The target is a transposase family protein from Methanomicrobiales, possibly just one domain of it.

Target sequence: MRPVKVPPMLQTLVQVGLSAVEGREFSMLDSCPHCGGEVSGYDRKVRKFVTLIEGGSARDIHVVVRRFRCSRCGAIVPARAPFYPGTRMGSPVVDLCIVLSRSLTPGKTVALMRALGIAVDRGTVRNLRARDSGEIPTTEMFGTVLPQSMVSLLLAAFRNL

Starting nanobody, numbered sequentially along the chain: QVQLQESGGGLVQPGGSLRLSCAASGTILAKHFIGWYRQAPGKERELVASISRARIINYAESVEGRFTISRDNVKNTLYLQMNSLKPEDTAMYYCRDFRRNSWGQGTQVTVSS

Structure prediction before any mutation:
Amino acid sequence: MRPVKVPPMLQTLVQVGLSAVEGREFSMLDSCPHCGGEVSGYDRKVRKFVTLIEGGSARDIHVVVRRFRCSRCGAIVPARAPFYPGTRMGSPVVDLCIVLSRSLTPGKTVALMRALGIAVDRGTVRNLRARDSGEIPTTEMFGTVLPQSMVSLLLAAFRNL
Amino acid sequence: QVQLQESGGGLVQPGGSLRLSCAASGTILAKHFIGWYRQAPGKERELVASISRARIINYAESVEGRFTISRDNVKNTLYLQMNSLKPEDTAMYYCRDFRRNSWGQGTQVTVSS
């Protein structure tokens, strides 16, 4: 099998940046998205953000999402967090799958993501490619087109080191 | 392979303190996202506190300001210092290693007057 290559600096940035997300809490919610009512803290849920490949082994990176209860309608709603409804990965990772799959087959998309150190299966890429995702802003980093959501996340991780 | 063993639970009066320990073998806790959960009778397990590999710490709202999570990398042990204990803190407390999705056996904390 011919390995897919990415610039080593990009691979390092992605691995370190995504690893730095681990344990981060997303806790911002101004009001209930259903009715506009006031919200108060309810609980915290641990969610998988991405699966990374380190030394040939998979490692799940989790984040913490605060949930709130609306005083008006009673709904339990999550904080603003980088997740799309119905997905099991962080939205920057979903965006990456979608952006790469615009010009690559699901198999080639998986191979490129693995070269960046991200584990995802072909069926997941296929399903995400079929989503109506709207416009996903992109930029280029080290010669690779990446979603802006991923770039922003990576740069924030290094700023906080 | 990874084994987590909780200790330090017991019976304590309201306002009292306890320190829970979670000793790990077969792994190095400094490299893991790890935390404490608790389960009261008839309730689901809830996250109490967690600490990431990079020392990002989270607490449940109900314990913030009263509980402190810490990790001793030399002893390979996770701690939960519980101060100003209330009857509603009564539960079985479990340590959880999120990387391996493994749990300890639990240690009982009972707060009653």
């Amino acid at each position: 099998m011919r390995p897919v290559k990415v610039p080593p600096m990009l691979q390092t940035l992605v691995q370190v940046g995504l690893s730095a997300v681990e344990g981060r809490e997303f806790s911002m919610l101004d009001s209930c998205p259903h009715c506009g009512g006031e919200v108060s803290g309810y609980d915290r849920k641990v969610r998988k953000f991405v699966t990374l490949i380190e030394g040939g082994s998979a490692r799940d990176i989790h984040v913490v999402v605060r949930r709130f209860r609306c005083s008006r309608c009673g709904a339990i709603v999550p904080a603003r967090a980088p997740f799309y409804p119905g997905t099991r990965m962080g939205s920057p990772v979903v965006d990456l799958c979608i952006v790469l799959s615009r010009s690559l087959t699901p198999g080639k998309t998986v191979a490129l993501m693995r070269a960046l150190g991200i584990a995802v299966d072909r069926g997941t890429v296929r399903n995400l490619r079929a989503r109506d995702s709207g416009e996903i802003p992109t930029t280029e980093m080290f010669g690779t087109v990446l979603p802006q959501s991923m770039v922003s996340l990576l740069l924030a991780a290094f700023r906080n080191l | 392979q990874v084994q987590l063993q909780e200790s330090g639970g017991g019976l304590v009066q309201p306002g009292g303190s306890l320190r829970l320990s979670c000793a790990a073998s077969g792994t190095i806790l400094a490299k893991h996202f790890i935390g404490w959960y608790r389960q009261a009778p008839g309730k689901e397990r809830e996250l109490v506190a967690s600490i990431s590999r990079a020392r990002i710490i989270n607490y449940a709202e109900s314990v913030e300001g009263r509980f402190t999570i810490s990790r001793d990398n030399v002893k390979n042990t996770l701690y939960l210092q519980m101060n100003s204990l209330k009857p509603e803190d009564t539960a079985m407390y479990y340590c959880r290693d999120f990387r391996r999705n493994s749990w300890g056996q639990g240690t009982q904390v009972t707060v009653s007057s």

Nothing here has been measured: the structures and all effects on binding are a model's predictions.

Under K31S, predicted binding to the target is essentially unaffected. Position 31 is in the nanobody's CDR1, and neither the long, positive lysine nor the small serine makes a lasting contact, so there appears to be little to gain or lose in this pose. The starting design remains the baseline.

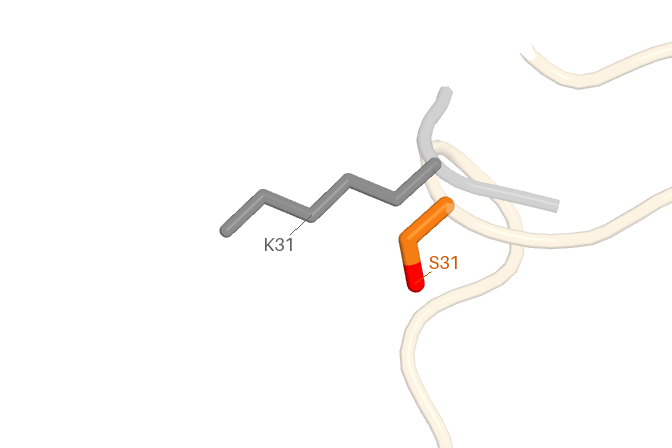
K31S, with no target residue near enough to draw; close-ups show the old side chain in gray, the new one in orange and target residues in blue. These views use one predicted model apiece and draw its polar contacts as dashes; the text follows the consensus of the predictions, so the two can differ.

In the F33G/Y59F mutant, the modelled association is far weaker than in the baseline, and no reliable binding arrangement emerges. Phe33 in CDR1 normally rests against the target's Glu22, Gly23 and His62, and glycine removes that whole ring. Tyr59 in CDR2 hydrogen-bonds to target Arg44 through its backbone, which phenylalanine could also do. That makes F33G the likelier culprit, though the pair doesn't separate them.

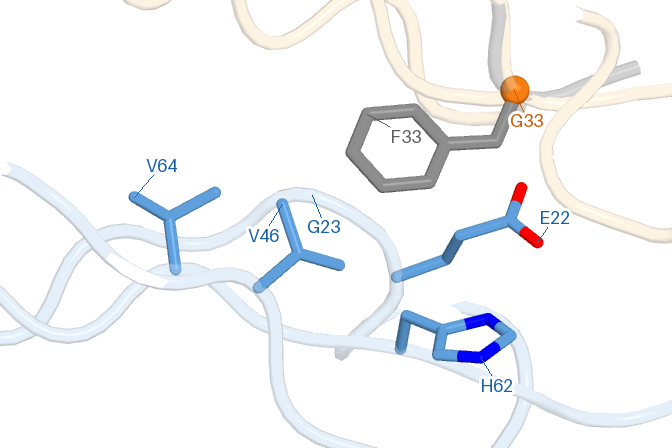
F33G overlaid on the baseline pose, near target Glu22, Gly23 and His62.

As for S52G/R53G, this nanobody is predicted to bind more loosely, and its placement becomes uncertain. In CDR2, Ser52 sits against target Glu22, while Arg53 lies near another positive charge, target Arg59. Removing that repulsion sounds helpful, but adjacent glycines also give up the serine's contact and may make the loop too flexible. The baseline stays.

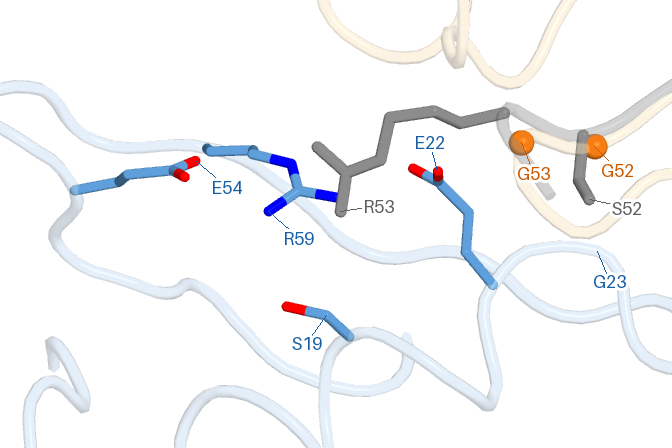
S52G/R53G with target Glu22, Gly23, Glu54 and Arg59.

Under N58V, predicted binding is better. Asn58 in CDR2 makes a hydrogen bond to the backbone of target Gly23 and leans on target Val64. Valine gives up the hydrogen bond, keeps the Val64 contact and adds packing against target Glu25. A compact hydrophobic group probably suits a spot beside Val64 better than an amide, which has to shed water on binding. N58V enters the baseline.

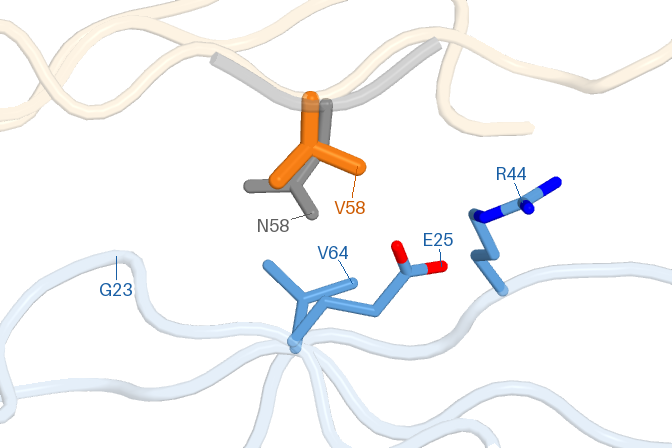
N58V among target Gly23, Glu25, Arg44 and Val64.

In the K31S/R99N mutant, the computed association is stronger than in the baseline. Arg99 in CDR3 lies against target Arg59, putting like charges together. The shorter, neutral Asn99 keeps that packing and hydrogen-bonds to target Glu22, Arg59 and the backbone of Asp60, while its own backbone also pairs with that of Asp60. Ser31 now makes a backbone hydrogen bond to Arg59 too.

Since K31S alone was neutral on the starting design, R99N is probably the main contributor, although the serine may help in this new setting. Both substitutions are carried forward.

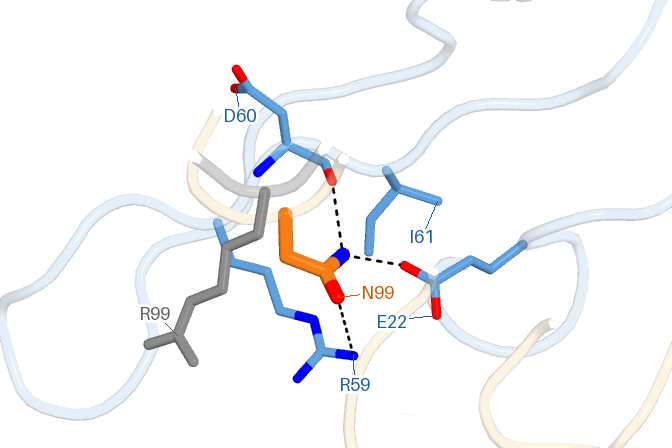
R99N beside target Glu22, Arg59 and Asp60.

With F33Y/I56E, the nanobody is expected to bind far more loosely, and it finds no convincing pose. Tyrosine adds a hydroxyl to the ring that fits against target Glu22, Gly23 and His62. Glutamate puts a charge where Ile56 in CDR2 packs against target Gly23 and Arg24. Either could spoil a close fit on this target loop, and neither is kept.

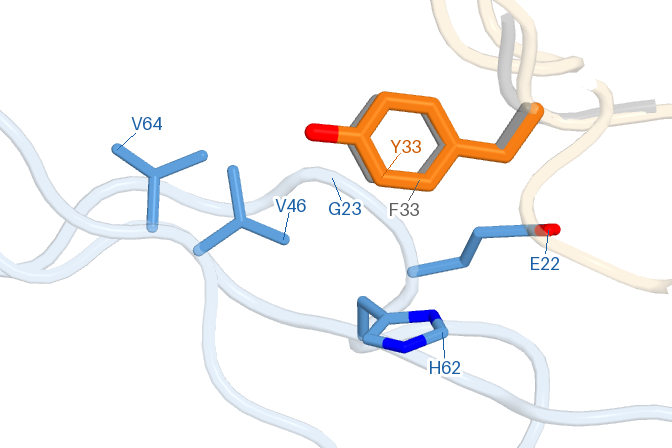
F33Y near target Glu22, Gly23 and His62.

Under N99K/N101H, modelled binding is much worse. Lys99 holds none of the asparagine's contacts with target Glu22, Arg59 and Asp60, and His101 loses the faint touch that Asn101, also in CDR3, has with Asp60. The nanobody shifts, losing the bond from Ser31 to target Arg59 and the packing of framework Leu47 on target Val46. A long positive side chain near Arg59 is a plausible cause, but the histidine may share the blame. The baseline is unchanged.

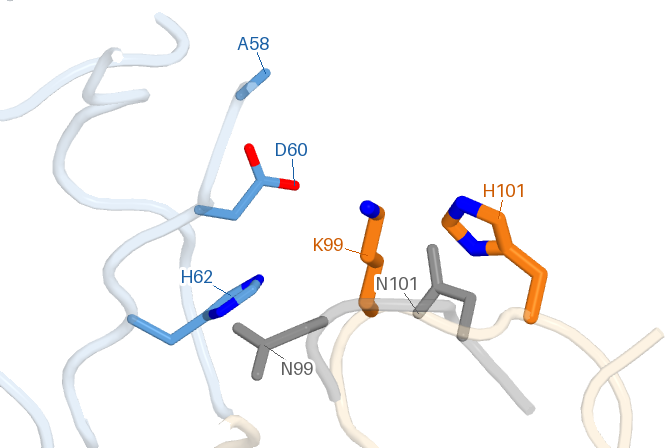
N99K/N101H with the baseline binder overlaid on the new pose, near target Ala58, Asp60 and His62.

In the R53V/I56E mutant, the predicted association is weaker than in the baseline. Val53 removes the like-charge pairing with target Arg59 but only grazes Glu22. Glu56 merely brushes target Arg24, forming no salt bridge, and the isoleucine's packing on Gly23 and Arg24 is gone. The nanobody's Val58 picks up a contact with target Arg44, apparently too little to compensate, so the pair is dropped.

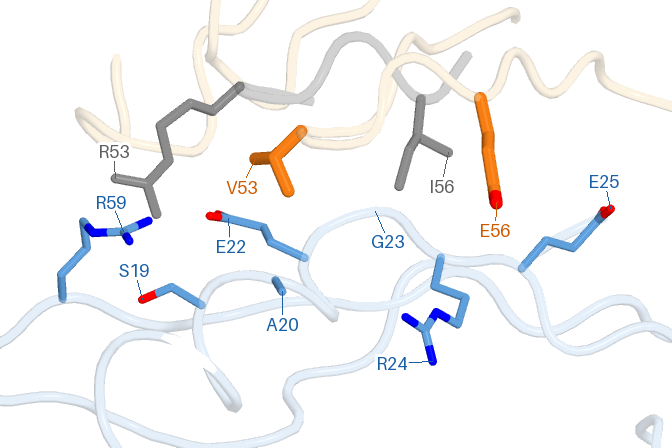
R53V/I56E with target Glu22, Gly23, Arg24 and Arg59.

For H32W/Y59W, the prediction is looser binding. His32 in CDR1 just reaches target Arg59, whereas Trp32 makes no stable contact. Trp59 keeps the backbone hydrogen bond to target Arg44, so neither large ring adds anything. Elsewhere, Leu47 leaves target Val46, Phe98 in CDR3 leaves target His62, and Asn99 loses its backbone pairing with target Asp60. The extra bulk may disturb how the nanobody sits, and the baseline stands.

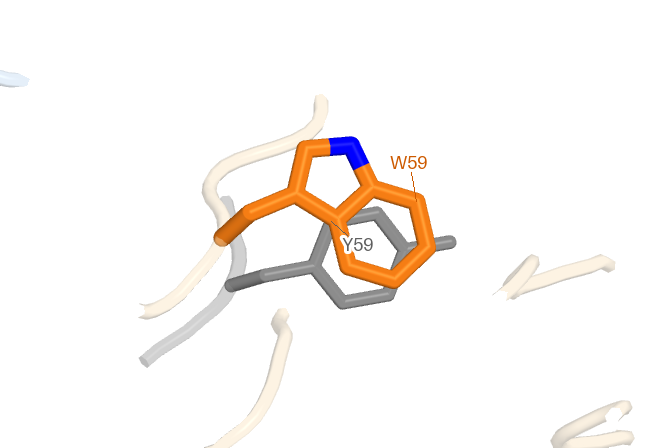
Y59W, with no target residue close enough to draw.

Under Y59Q/N101Y, computed binding is far worse, with no dependable pose. Glutamine could in principle keep Tyr59's backbone bond to target Arg44, and Asn101 is only marginally in touch with target Asp60. The old contacts therefore don't explain a loss this large. Both substitutions are discarded.

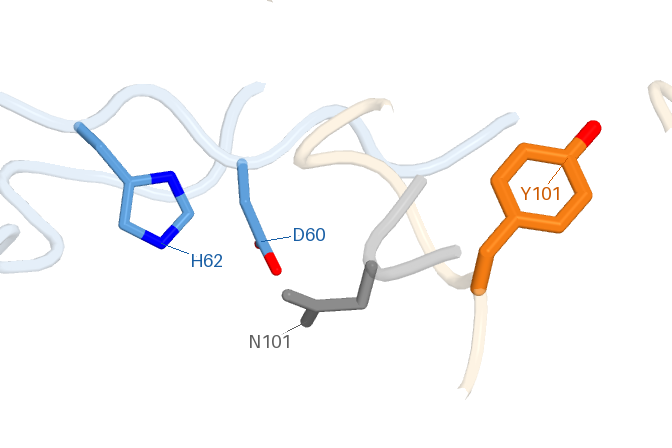
N101Y overlaid on the baseline pose, near target Asp60 and His62.

In the I56T/N99R mutant, the modelled association is weaker than in the baseline. The smaller, more polar Thr56 only skims target Glu22, Gly23 and Arg24, in place of the isoleucine's packing. Restoring Arg99 trades the asparagine's hydrogen bonds for a like-charge contact with target Arg59, and Ser31 loses its bond to that residue as well.

The nanobody's Arg53 gains a backbone hydrogen bond to Glu22 and packs against Arg59, but that doesn't rescue the mutant. The result fits the earlier gain with Asn99, which stays in the baseline along with Ile56.

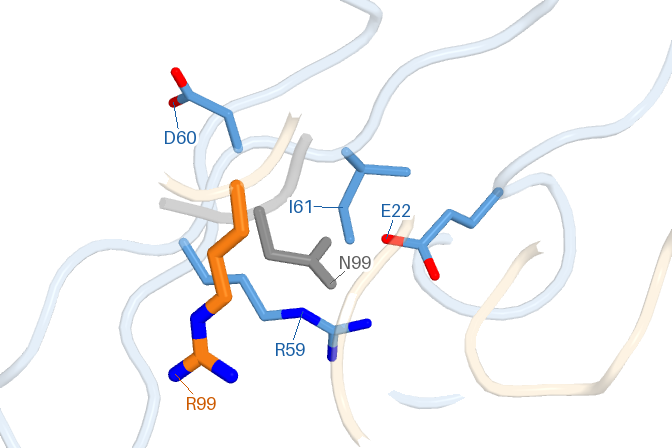
N99R next to target Glu22, Arg59 and Asp60.

With F98L/R100Y in CDR3, the nanobody is predicted to bind much more loosely, and no trustworthy pose is found. Phe98 lies against target Val46 and His62, while Arg100 has no persistent partner. Leucine is still hydrophobic but may not cover the same surface as a flat ring. The new tyrosine could also be interfering, and neither substitution is adopted.

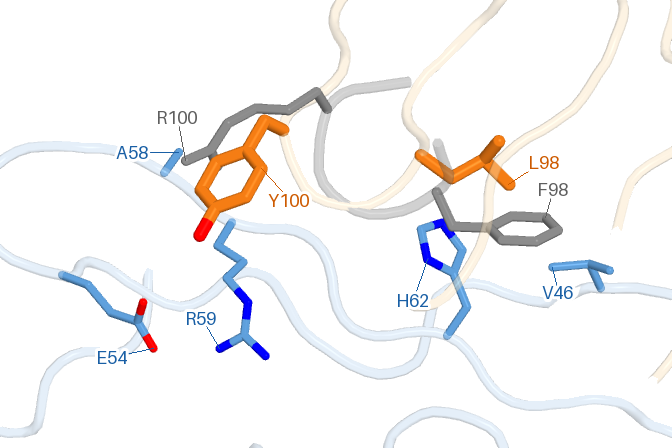
F98L/R100Y near target Val46, Glu54, Arg59 and His62.

Under R53P/F98M, predicted binding is far worse, and the complex has no well-defined arrangement. Proline removes the charge near target Arg59 but also restricts the CDR2 backbone. Methionine replaces the ring on target Val46 and His62 with a flexible chain. Like the leucine mutant, this suggests that an aromatic matters at position 98, though both come with a second substitution. The baseline holds.

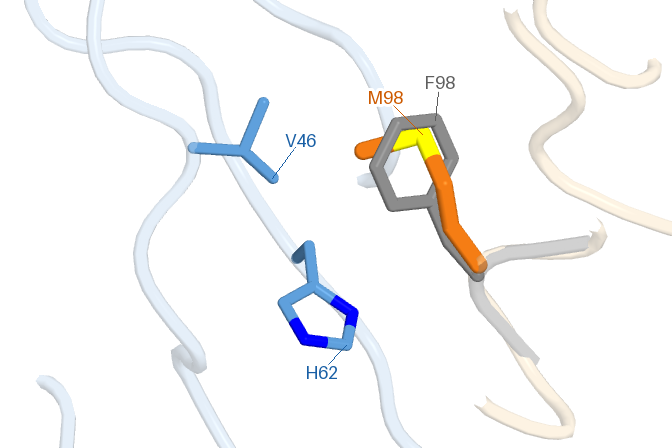
F98M overlaid on the baseline pose, beside target Val46 and His62.

In the F33L mutant, the computed association is weaker than in the baseline. Leucine still packs against target Glu22 and Gly23 but no longer against His62, and Asn99 loses its backbone pairing with target Asp60. As a single substitution, this shows that hydrophobicity alone isn't enough here. The ring probably supplies the reach and flat face needed to meet His62, so Phe33 stays.

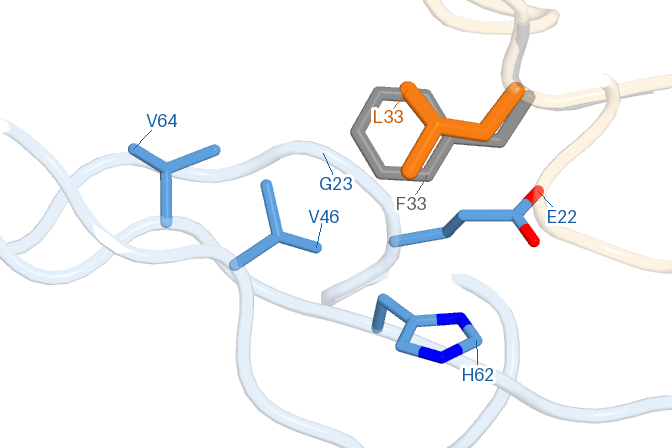
F33L with target Glu22, Gly23 and His62.

As for R100N/N101D, this nanobody is predicted to bind more tightly. Neither the old nor the new residue at position 100 has a steady contact, Asp101 loses the slight touch with target Asp60, and Asn99 even gives up its backbone pairing with Asp60. The contacts don't account for the gain.

One possibility is that removing a positive charge and adding a negative one makes CDR3 more compatible with the area around target Arg59. Another is a change in the loop's preferred shape. The substitutions join the baseline together, with no way to credit either alone.

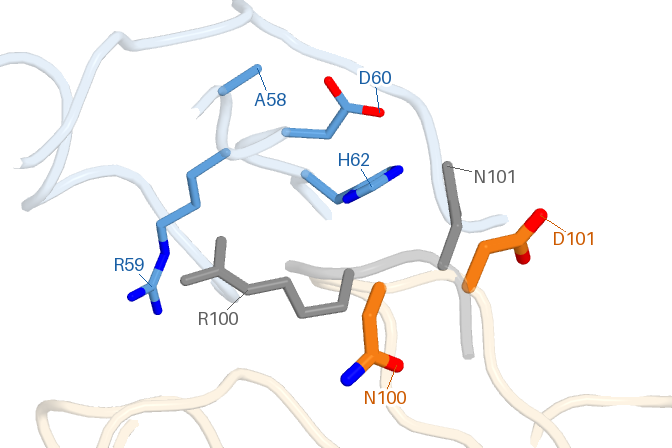
R100N/N101D near target Ala58, Arg59, Asp60 and His62.

Under F33H, modelled binding is much worse, and no credible pose remains. Histidine keeps a flat ring, but it is smaller and far more polar than phenylalanine. Taken with F33L, this suggests that the patch formed by target Glu22, Gly23 and His62 needs a side chain that is both aromatic and nonpolar. Phe33 is retained.

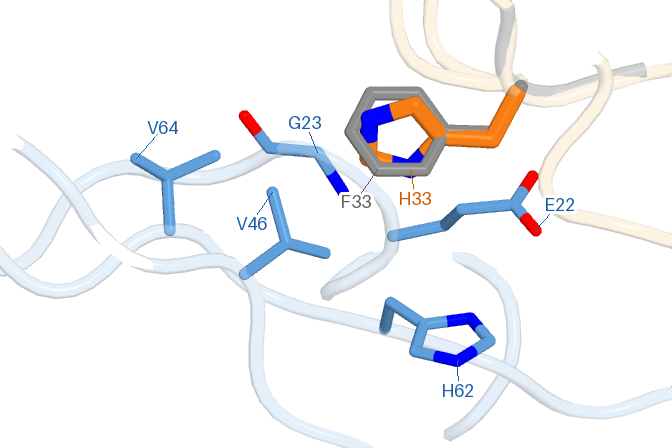
F33H overlaid on the baseline pose, near target Glu22, Gly23 and His62.

In the Y59W/N99W mutant, the predicted association is far weaker than in the baseline, with no settled placement. Trp59 kept its backbone bond to target Arg44 in the earlier mutant, so suspicion falls more on Trp99. Its bulky ring is unlikely to reproduce the small amide's hydrogen bonds to target Glu22, Arg59 and Asp60. The pair is not carried forward.

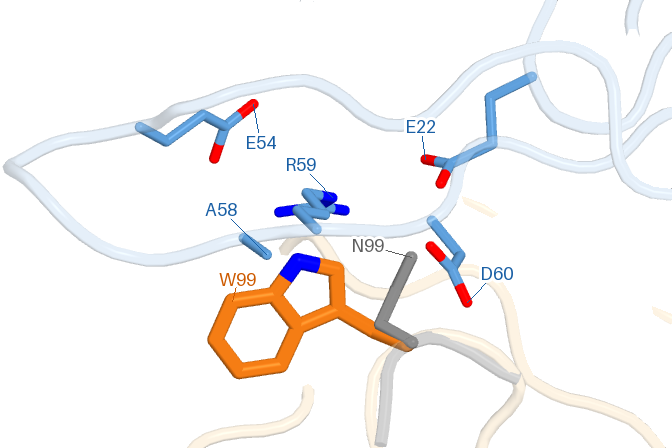
N99W overlaid on the baseline pose, near target Glu22, Arg59 and Asp60.

With S50W/R53N, the nanobody is expected to bind far more loosely, again without a reliable pose. Ser50 in CDR2 lightly touches target Val64, and tryptophan may simply not fit there. In the current baseline, Arg53 also forms a salt bridge with target Glu54, despite being near Arg59, and asparagine cannot replace that charge pairing. Either loss of fit or loss of charge could be responsible, and the baseline is kept.

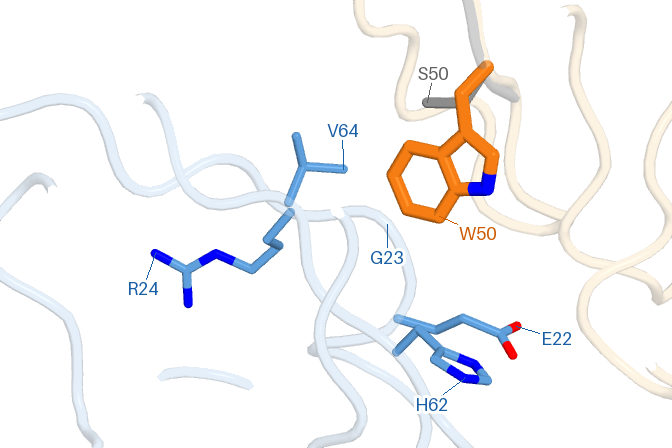
S50W overlaid on the baseline pose, near target Gly23, His62 and Val64.

The best design overall carries K31S/N58V/R99N/R100N/N101D. Its predicted binding is far better than that of the starting nanobody, although the modelled interface is only moderately certain.

Final sequence: QVQLQESGGGLVQPGGSLRLSCAASGTILASHFIGWYRQAPGKERELVASISRARIIVYAESVEGRFTISRDNVKNTLYLQMNSLKPEDTAMYYCRDFNNDSWGQGTQVTVSS

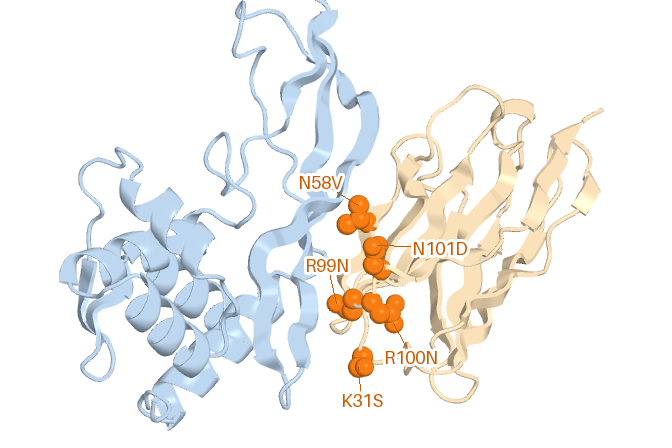
The whole final complex, with the target in pale blue, the nanobody in pale orange and the side chains that differ from the start as orange spheres.

For this target, the predictions favor nonpolar packing along the stretch from Glu22 to Glu25 and the nearby strands. The clearest evidence is for phenylalanine at binder position 33, against target Glu22, Gly23 and His62, and valine at 58, against Glu25 and Val64. Ile56 on target Gly23 and Arg24, and Phe98 on target Val46, also look worth keeping, though they were only changed in pairs. Framework Leu47 adds to the packing on Val46.

Around target Arg59 and Asp60, the predictions favor a small, neutral hydrogen-bonding side chain, asparagine at binder position 99, alongside the backbone bond from Ser31. The Asn100/Asp101 pair helps without an obvious contact. The remaining polar links are binder Arg53 with target Glu54, framework Glu61 with target Arg66, and the backbone of binder Tyr59 with target Arg44.

On this evidence, avoid smaller or more polar residues at 33, long positive or bulky ones at 99, polar replacements at 56, and tryptophans added in the hope of filling space. Be cautious about replacing Arg53 or Tyr59 too: every mutant that changes either is predicted to bind worse, though always with another substitution present.